Target, an HPt domain-containing protein from Clostridium: MNFNCKYDIIGFSTDLGLSIKEISELYYELINELNLALLELKTLVDGQDYTKIQNIIHNIKGVSGNYRINDIYNETTRINDLLSSNDYSTLKKDLTNLFAICIDAQNEIRFFFEQALKIKLLI

Starting binder, a nanobody of 117 residues: QLQLVESGGGLVQAGGSLRLSCTASGSYDLLGWFRQGPGKEREFVAYIDVRWGRAYYADSVKGRFTISRDNAKNTLYLQMNSLKSEDTAVYYCAAVRLGPGESSRVWGKGTRVTVSS

The predicted pose of the binder on its target:
């Protein structure tokens, strides 16, 4: 069954040898981890603790890459590169954009599992 | 290259317990166990996330099996309690490296568990 999602959840499920139900637990933990990281970033966005901001960005990049959440991975990679170059000129705008991307990603992921598991249960 | 060596398989009576071990050299994001029963396809048993330590189980083993890891020894364990005849299988240790462009999963050679009634 082909379910619409911009992320390769099915390919990830296949590579790990997990059913859609089983991999949903890993993605829900990803979403929880992501939300905790975003809350911490929000407390730092108006400050100058660039080292701590970069550590959090690096962690989000790693987790998103591992779970094939390409738009989060790409944006965190871009922000991380700017931070490594000590370029803070667009940081607040970049973090605000990242928050929006992350919210959209978790809605996409939740919608996918709601459809996939609901459809499978009704069959 | 990743090397996975399982041990601890054997013959056990239904209702009994057995503990499997897997030594895993290398760096991974998930470690786990799969099994293949007679005439069946290989199926998921358990994973443990190396970063967070959270365990994930197949419904058929929840409450009976426990996955754990000894970081100092790079050893993965599967404690199997309340064993049933349907748990008879070759058990494979698995290790997964995740990444943005690819994921890889490798298997051990397996250890045989036979549950007699």
């Amino acid at each position: 069954m082909n379910f619409n999602c911009k992320y390769d959840i099915i390919g990830f499920s296949t590579d790990l040898g997990l059913s859609i139900k089983e991999i949903s637990e890993l993605y829900y933990e990803l979403i929880n981890e992501l939300n905790l990281a975003l809350l911490e970033l929000k407390t730092l966005v108006d400050g100058q603790d660039y080292t701590k901001i970069q550590n959090i960005i690096h962690n989000i990049k790693g987790v998103s890459g591992n779970y094939r959440i390409n738009d989060i991975y790409n944006e965190t990679t871009r922000i991380n590169d700017l931070l490594s170059s000590n370029d803070y000129s667009t940081l607040k705008k970049d973090l605000t954009n990242l928050f929006a991307i992350c919210i959209d990603a978790q809605n996409e992921i939740r919608f996918f599992f709601e459809q996939a598991l609901k459809i499978k249960l009704l069959i | 290259q990743l090397q996975l060596v399982e041990s601890g398989g054997g013959l056990v009576q239904a209702g009994g317990s057995l503990r499997l071990s897997c030594t895993a050299s290398g760096s991974y994001d998930l470690l786990g166990w799969f099994r293949q029963g007679p005439g069946k396809e290989r199926e998921f048993v358990a994973y443990i996330d190396v970063r967070w330590g959270r365990a994930y189980y197949a419904d058929s083993v929840k409450g009976r099996f426990t996955i754990s890891r000894d970081n100092a020894k790079n050893t993965l364990y599967l404690q199997m309690n309340s064993l049933k005849s349907e748990d008879t299988a070759v058990y494979y240790c698995a290790a997964v490296r995740l990444g943005p462009g690819e994921s890889s999963r490798v298997w051990g050679k397996g250890t045989r568990v036979t549950v007699s009634s």

The site was mostly helical, combining a hydrophobic surface (target F12, L16, L18, L26 and V63) with an acidic stretch (target E22, E25 and E29). The nanobody, numbered here sequentially rather than by an antibody scheme, engaged it through framework residues and all three complementarity-determining regions (CDRs). All structures and effects were computed, by comparing predicted interfaces, and none was measured. Each design was made from and compared with the current lead, initially the starting binder.

The first design, S104I, was predicted to leave binding essentially unchanged. Neither side chain at this CDR3 position made steady contact with the target. Binder R105 gained a hydrogen bond to the backbone of target D15 without evident benefit, and the mutation was not kept.

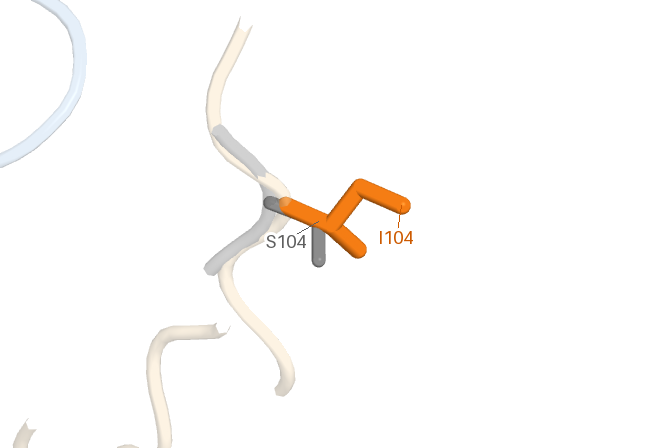
Binder S104I, with the old side chain gray and the new one orange; target residues, blue in close-ups, are too distant to appear here. In every panel, a dashed line is a polar contact in that particular model; the description keeps to bonds found in a majority of the models.

G99Q+R105T was predicted to diminish binding sharply. Binder G99 had grazed target G65 and N66, while binder R105 had rested against target L16 and hydrogen-bonded to its backbone. Crowding by glutamine or loss of arginine's reach could have been responsible, but the complex could not be modelled reliably.

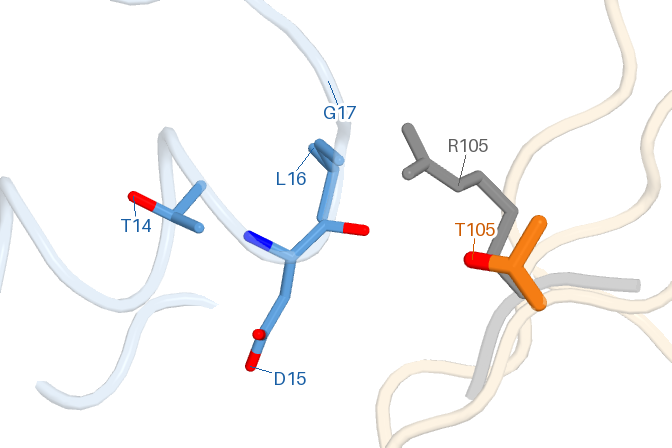
Binder R105T, overlaid on the earlier pose, with target T14, D15, L16 and G17.

L98Q alone greatly diminished predicted binding and left the nanobody's placement uncertain. The CDR3 leucine had packed against target F12 and N66. Glutamine is similar in size but polar, which suggested that the surface beside the phenylalanine needed a hydrophobic partner.

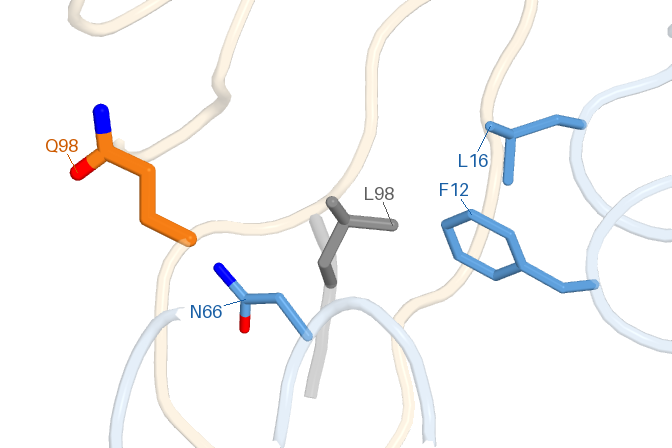
Binder L98Q, overlaid on the earlier pose, with target F12, L16 and N66.

For P100M+S103K, binding was also expected to diminish steeply, and no dependable arrangement emerged. Binder P100 had lain against target G65 and Y73, and binder S103 had hydrogen-bonded to target R68. Removing proline may have loosened CDR3, or the lysine may have been repelled by the arginine.

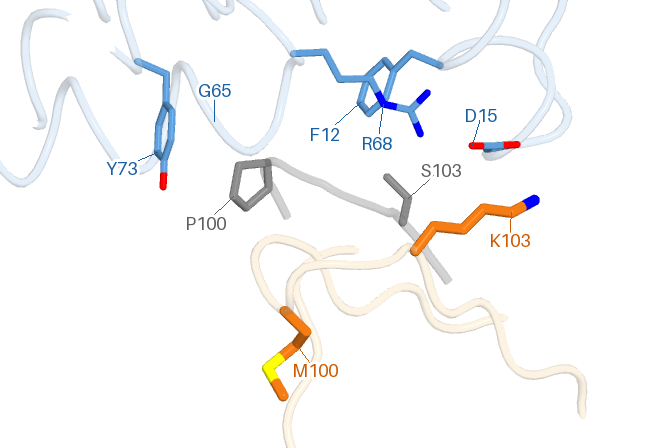
Binder P100M+S103K, overlaid on the earlier pose, with target F12, D15, G65, R68 and Y73.

The CDR2 charge reversal R54E was predicted to diminish binding. Arginine had formed a salt bridge with target E29; glutamate still lay against that residue but brought two negative charges together, the likely cause of the loss. Binder F34 also lost contact with target G17.

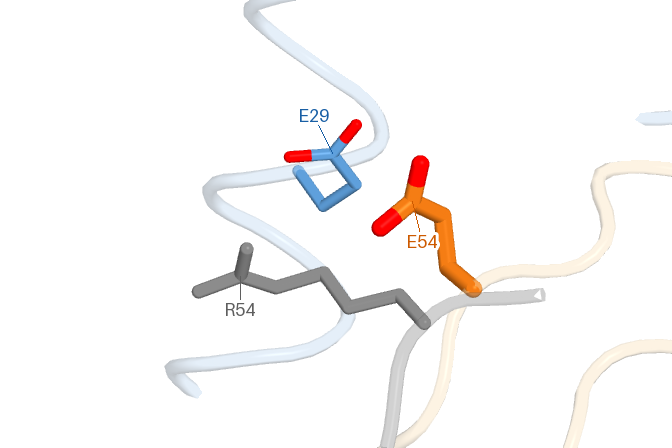
Binder R54E beside target E29.

Y47T+R51S strongly diminished modelled binding. Binder Y47, at the start of CDR2, had packed against target L18 and hydrogen-bonded to the backbone of target L16, whereas binder R51 had only brushed target N59 and V63. The shorter side chains probably could not span these distances, although their own positions were uncertain.

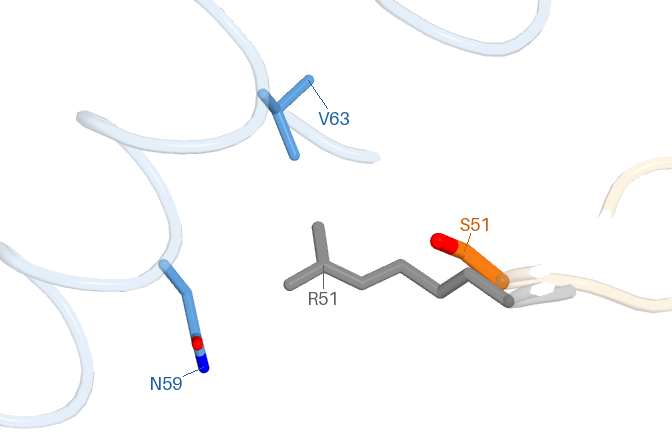
Binder R51S, overlaid on the earlier pose, with target N59 and V63.

With Y47I+R54N, predicted binding was again much diminished, and the complex was poorly defined. The design removed both the tyrosine that engaged target L16 and L18 and the positive charge facing target E29, so either mutation could have contributed.

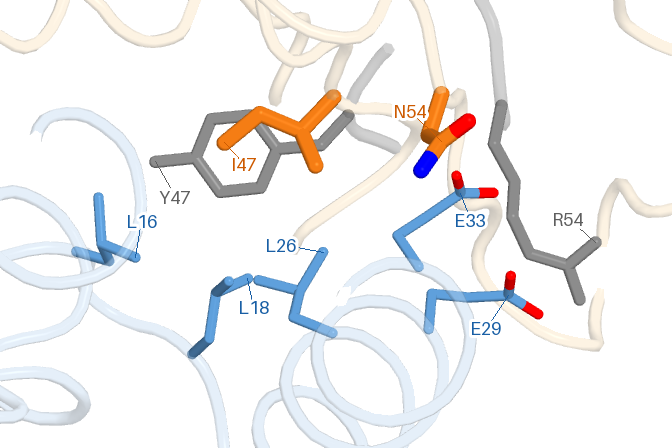
Binder Y47I+R54N with target L16, L18, L26, E29 and E33.

Y47K+Y56K was predicted to diminish binding severely, leaving no trustworthy placement. Binder Y56 had lain across target E25 and L26, and binder Y47 against target L18. Although lysines might complement the nearby acids, they were probably poor substitutes for aromatic rings covering leucines.

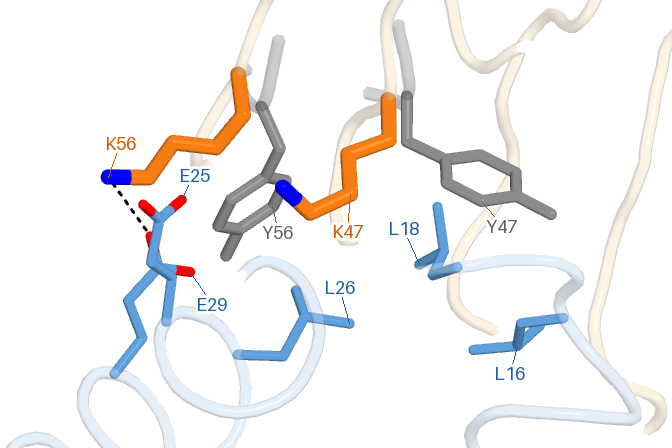
Binder Y47K+Y56K with target L16, L18, E25, L26 and E29.

D49P+S104Y greatly diminished computed binding. Neither position touched the target steadily before or after, and the lost packing of binder F34 on target G17 hardly explained so large an effect. Proline may have distorted the CDR2 backbone, but it was not tested alone.

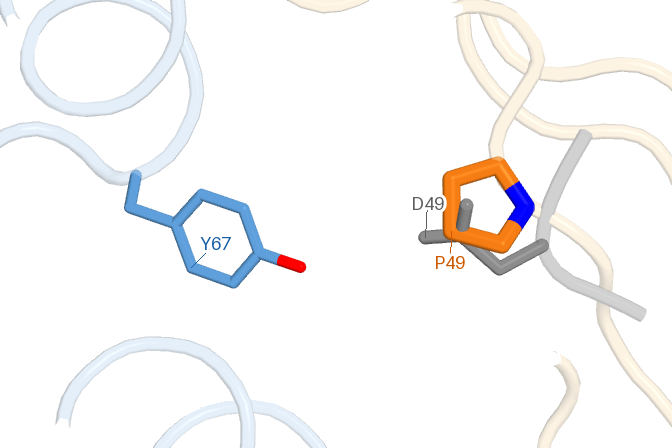
Binder D49P near target Y67.

The single mutation R105V was enough to diminish predicted binding sharply and make the interface uncertain. A short, branched side chain presumably could not reproduce arginine's packing and backbone hydrogen bond at target L16, an interpretation that also fitted the earlier design containing R105T.

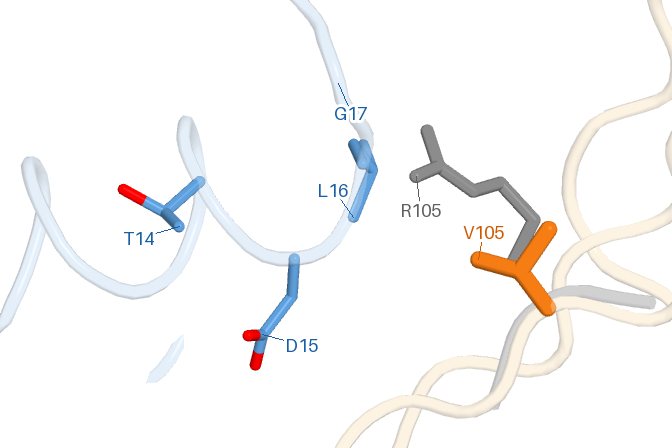
Binder R105V with target T14, D15, L16 and G17.

Y47V+R54D was expected to diminish binding heavily. No reliable complex was obtained, but the design combined two plausible liabilities: loss of the tyrosine's contacts with target L16 and L18, and an acid in place of the salt-bridge partner of target E29.

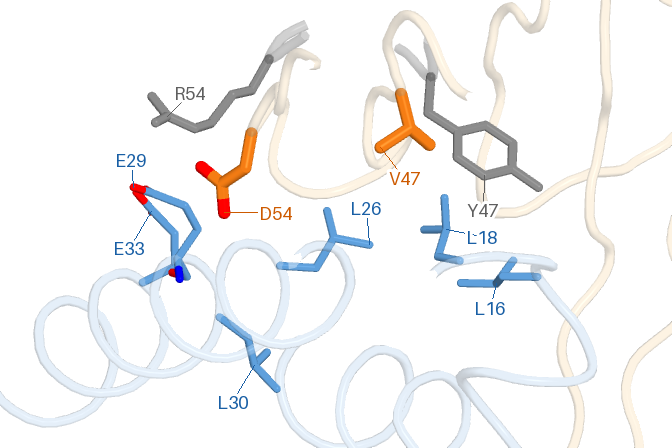
Binder Y47V+R54D with target L16, L18, L26, E29, L30 and E33.

Y47F+P100D likewise greatly diminished predicted binding, with no well-defined orientation. Phenylalanine preserved the ring but lacked the hydroxyl suited to bonding with the backbone of target L16. Aspartate introduced a charge where proline had met target G65 and Y73, so the hydroxyl's own importance remained unresolved.

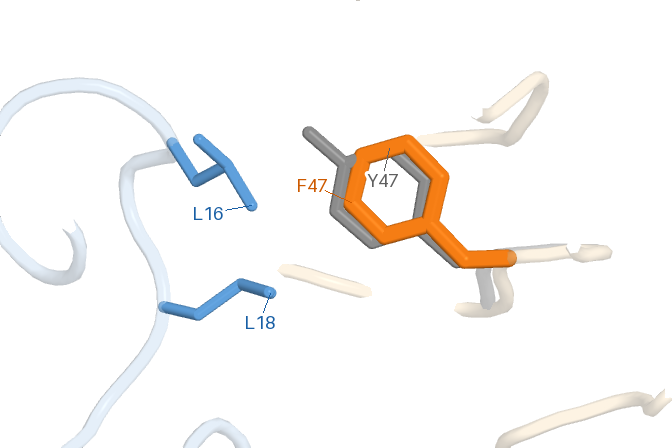
Binder Y47F with target L16 and L18.

G53N+G101E was predicted to boost binding, and this design replaced the starting binder as the current lead. Position 53 still made no steady contact, and binder E101 only came into glancing contact with target R68. Elsewhere, binder D29 gained a hydrogen bond to target N66, and binder R51 settled against target V63. Replacing flexible glycines may have helped position the loops, though neither mutation could be credited separately.

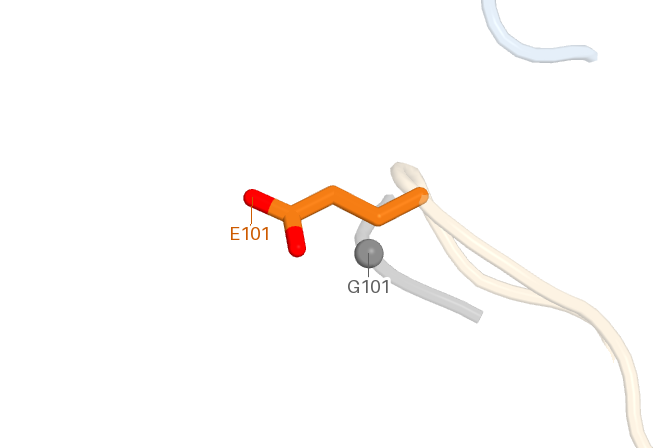
Binder G101E, with no target residue near enough to be drawn.

On this background, L98S+G99D sharply diminished modelled binding, and the nanobody could not be placed with confidence. Serine removed the hydrophobic side chain facing target F12, consistent with the result for L98Q. Aspartate also added bulk and charge where glycine had skimmed target G65, N66 and R68.

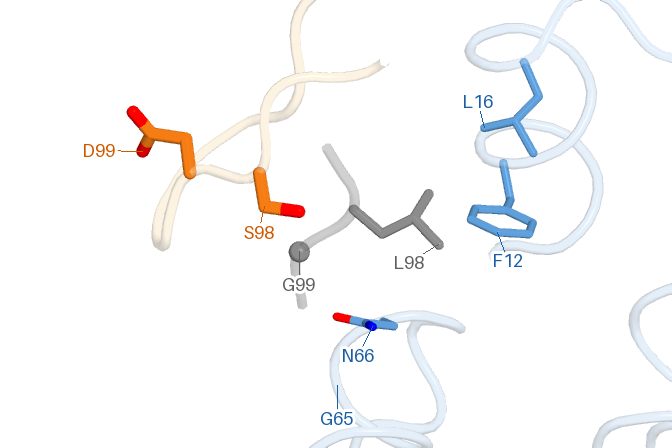
Binder L98S+G99D, overlaid on the earlier pose, with target F12, L16, G65 and N66.

R54K+E102K boosted predicted binding and was carried into the current lead. Binder K54 kept a positive charge packed against target E29, although the salt bridge was absent from this model. Binder K102 lightly touched target R68, as the glutamate had, and also reached target D15. A more positive binder may have suited the acidic site, but the contacts offered no clear explanation.

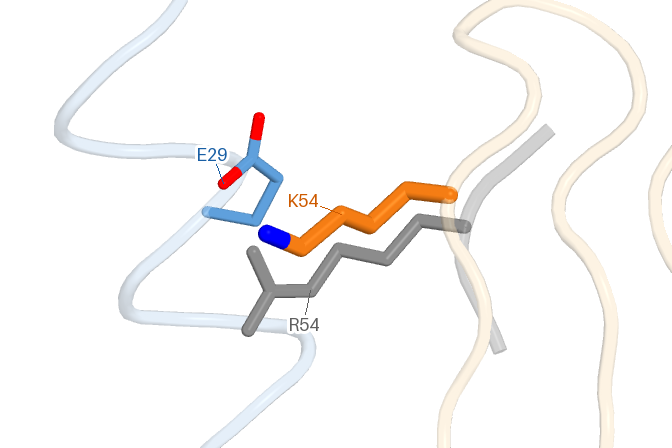
Binder R54K beside target E29.

Binding was predicted to diminish greatly with Y56F+L98D, which gave no reliable complex. Phenylalanine retained the ring that had covered target E25 and L26, whereas aspartate put a charge in place of the leucine beside target F12. Given the effect of L98Q, the latter was the likelier cause.

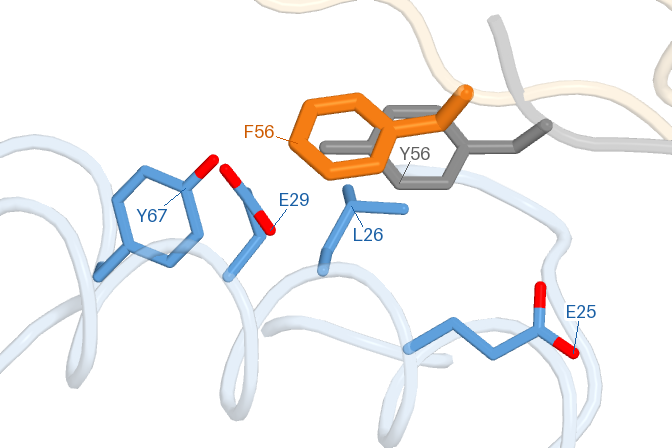
Binder Y56F with target E25, L26, E29 and Y67.

G99W strongly diminished computed binding. The tryptophan packed against target G65 and Y73, more contact than glycine had made, but binder P100 lost its hold on target G65. Farther away, binder F34 parted from target G17, and binder Y47 lost its hydrogen bond to target L16. The large ring appeared to have displaced its neighbor and shifted the wider interface.

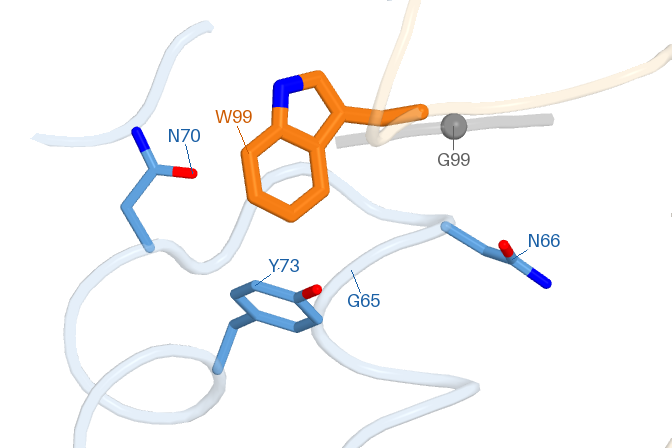
Binder G99W with target G65, N66, N70 and Y73.

L30Y+W52N made little difference to predicted binding and was not retained. In CDR1, binder Y30 exchanged leucine's contact with target L16 for packing on target L26 and a hydrogen bond to target Y67. Binder N52 hydrogen-bonded to target E33 but gave up tryptophan's packing across target E29, L30, E33 and V63. Binder R51 gained a salt bridge to target E33 and binder V96 met target L16, while binder P100 left target G65. These gains and losses apparently balanced.

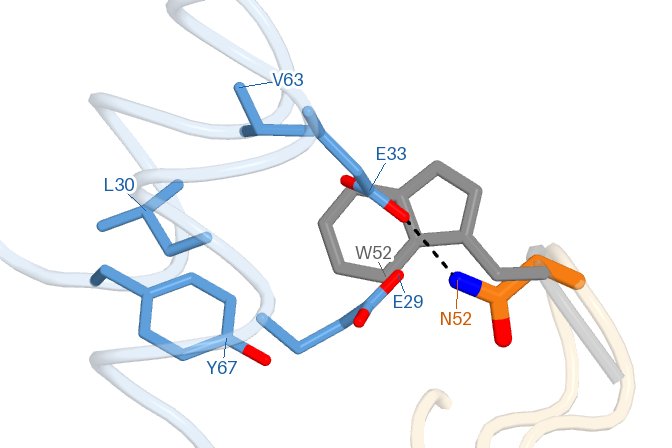
Binder W52N with target E29, L30, E33, V63 and Y67.

D49S was predicted to boost binding and joined the current lead. Aspartate had just reached target Y67, and serine just reached target L26, so the main changes lay nearby. Binder L30 gained packing on target L26, binder F34 moved from target G17 to L18, and binder Y47 switched its hydrogen bond from the backbone of target L16 to that of E22. Binder W52 ceased packing on target E33. Removing a charge beside the hydrophobic surface may have allowed a better fit.

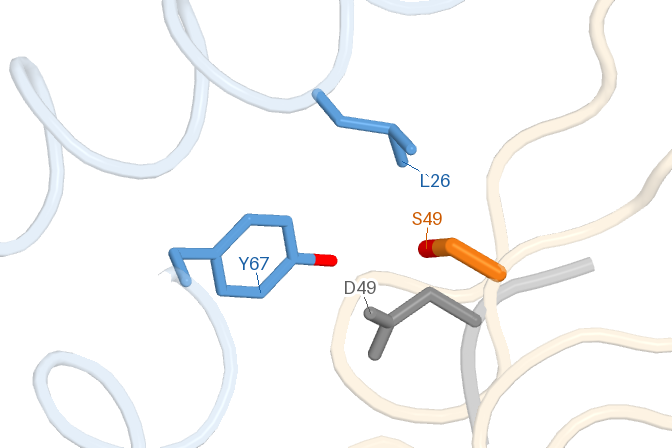
Binder D49S with target L26 and Y67.

The best design overall carried D49S+G53N+R54K+G101E+E102K, which together were predicted to boost binding greatly over the start, with a confidently modelled interface. Its sequence was: QLQLVESGGGLVQAGGSLRLSCTASGSYDLLGWFRQGPGKEREFVAYISVRWNKAYYADSVKGRFTISRDNAKNTLYLQMNSLKSEDTAVYYCAAVRLGPEKSSRVWGKGTRVTVSS

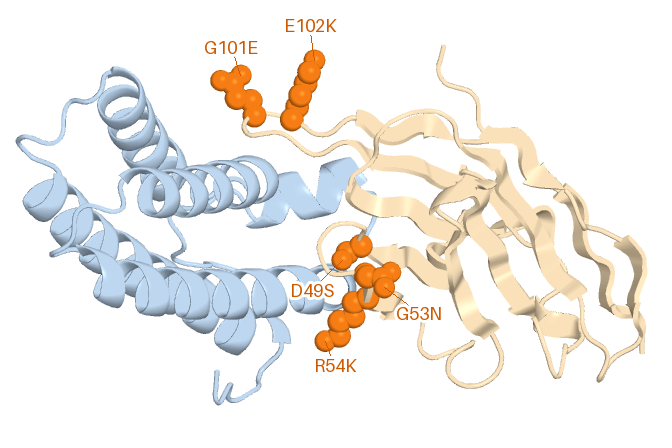
The final complex, with the target pale blue, the binder pale orange and the side chains that differ from the start as orange spheres.

Taken together, the predictions favored a binder that covered the target's hydrophobic surface with nonpolar and aromatic side chains and met its acids with positive charge. Single mutations gave the clearest evidence, supporting a hydrophobic L98 against target F12, a long hydrogen-bond donor at 105 for the backbone of target L16, a basic residue at 54 opposite target E29, a small neutral serine at 49, and glycine over a bulky ring at 99.

Paired mutations gave less direct support for keeping binder Y47 and Y56 over target L18 and L26, binder P100 against target G65 and Y73, and binder S103 bonded to target R68. In the final model, binder L30, F34, F44, W52 and V96 completed the hydrophobic cover, while binder R51 and D59 formed salt bridges with target E33 and K21, respectively. There was latitude for isoleucine at 104 and for a joint change at 30 and 52. The predictions disfavored polar residues at 98, an acid at 54, short side chains at 105, and bulk at 99 that gained local contact at the expense of the rest of the interface.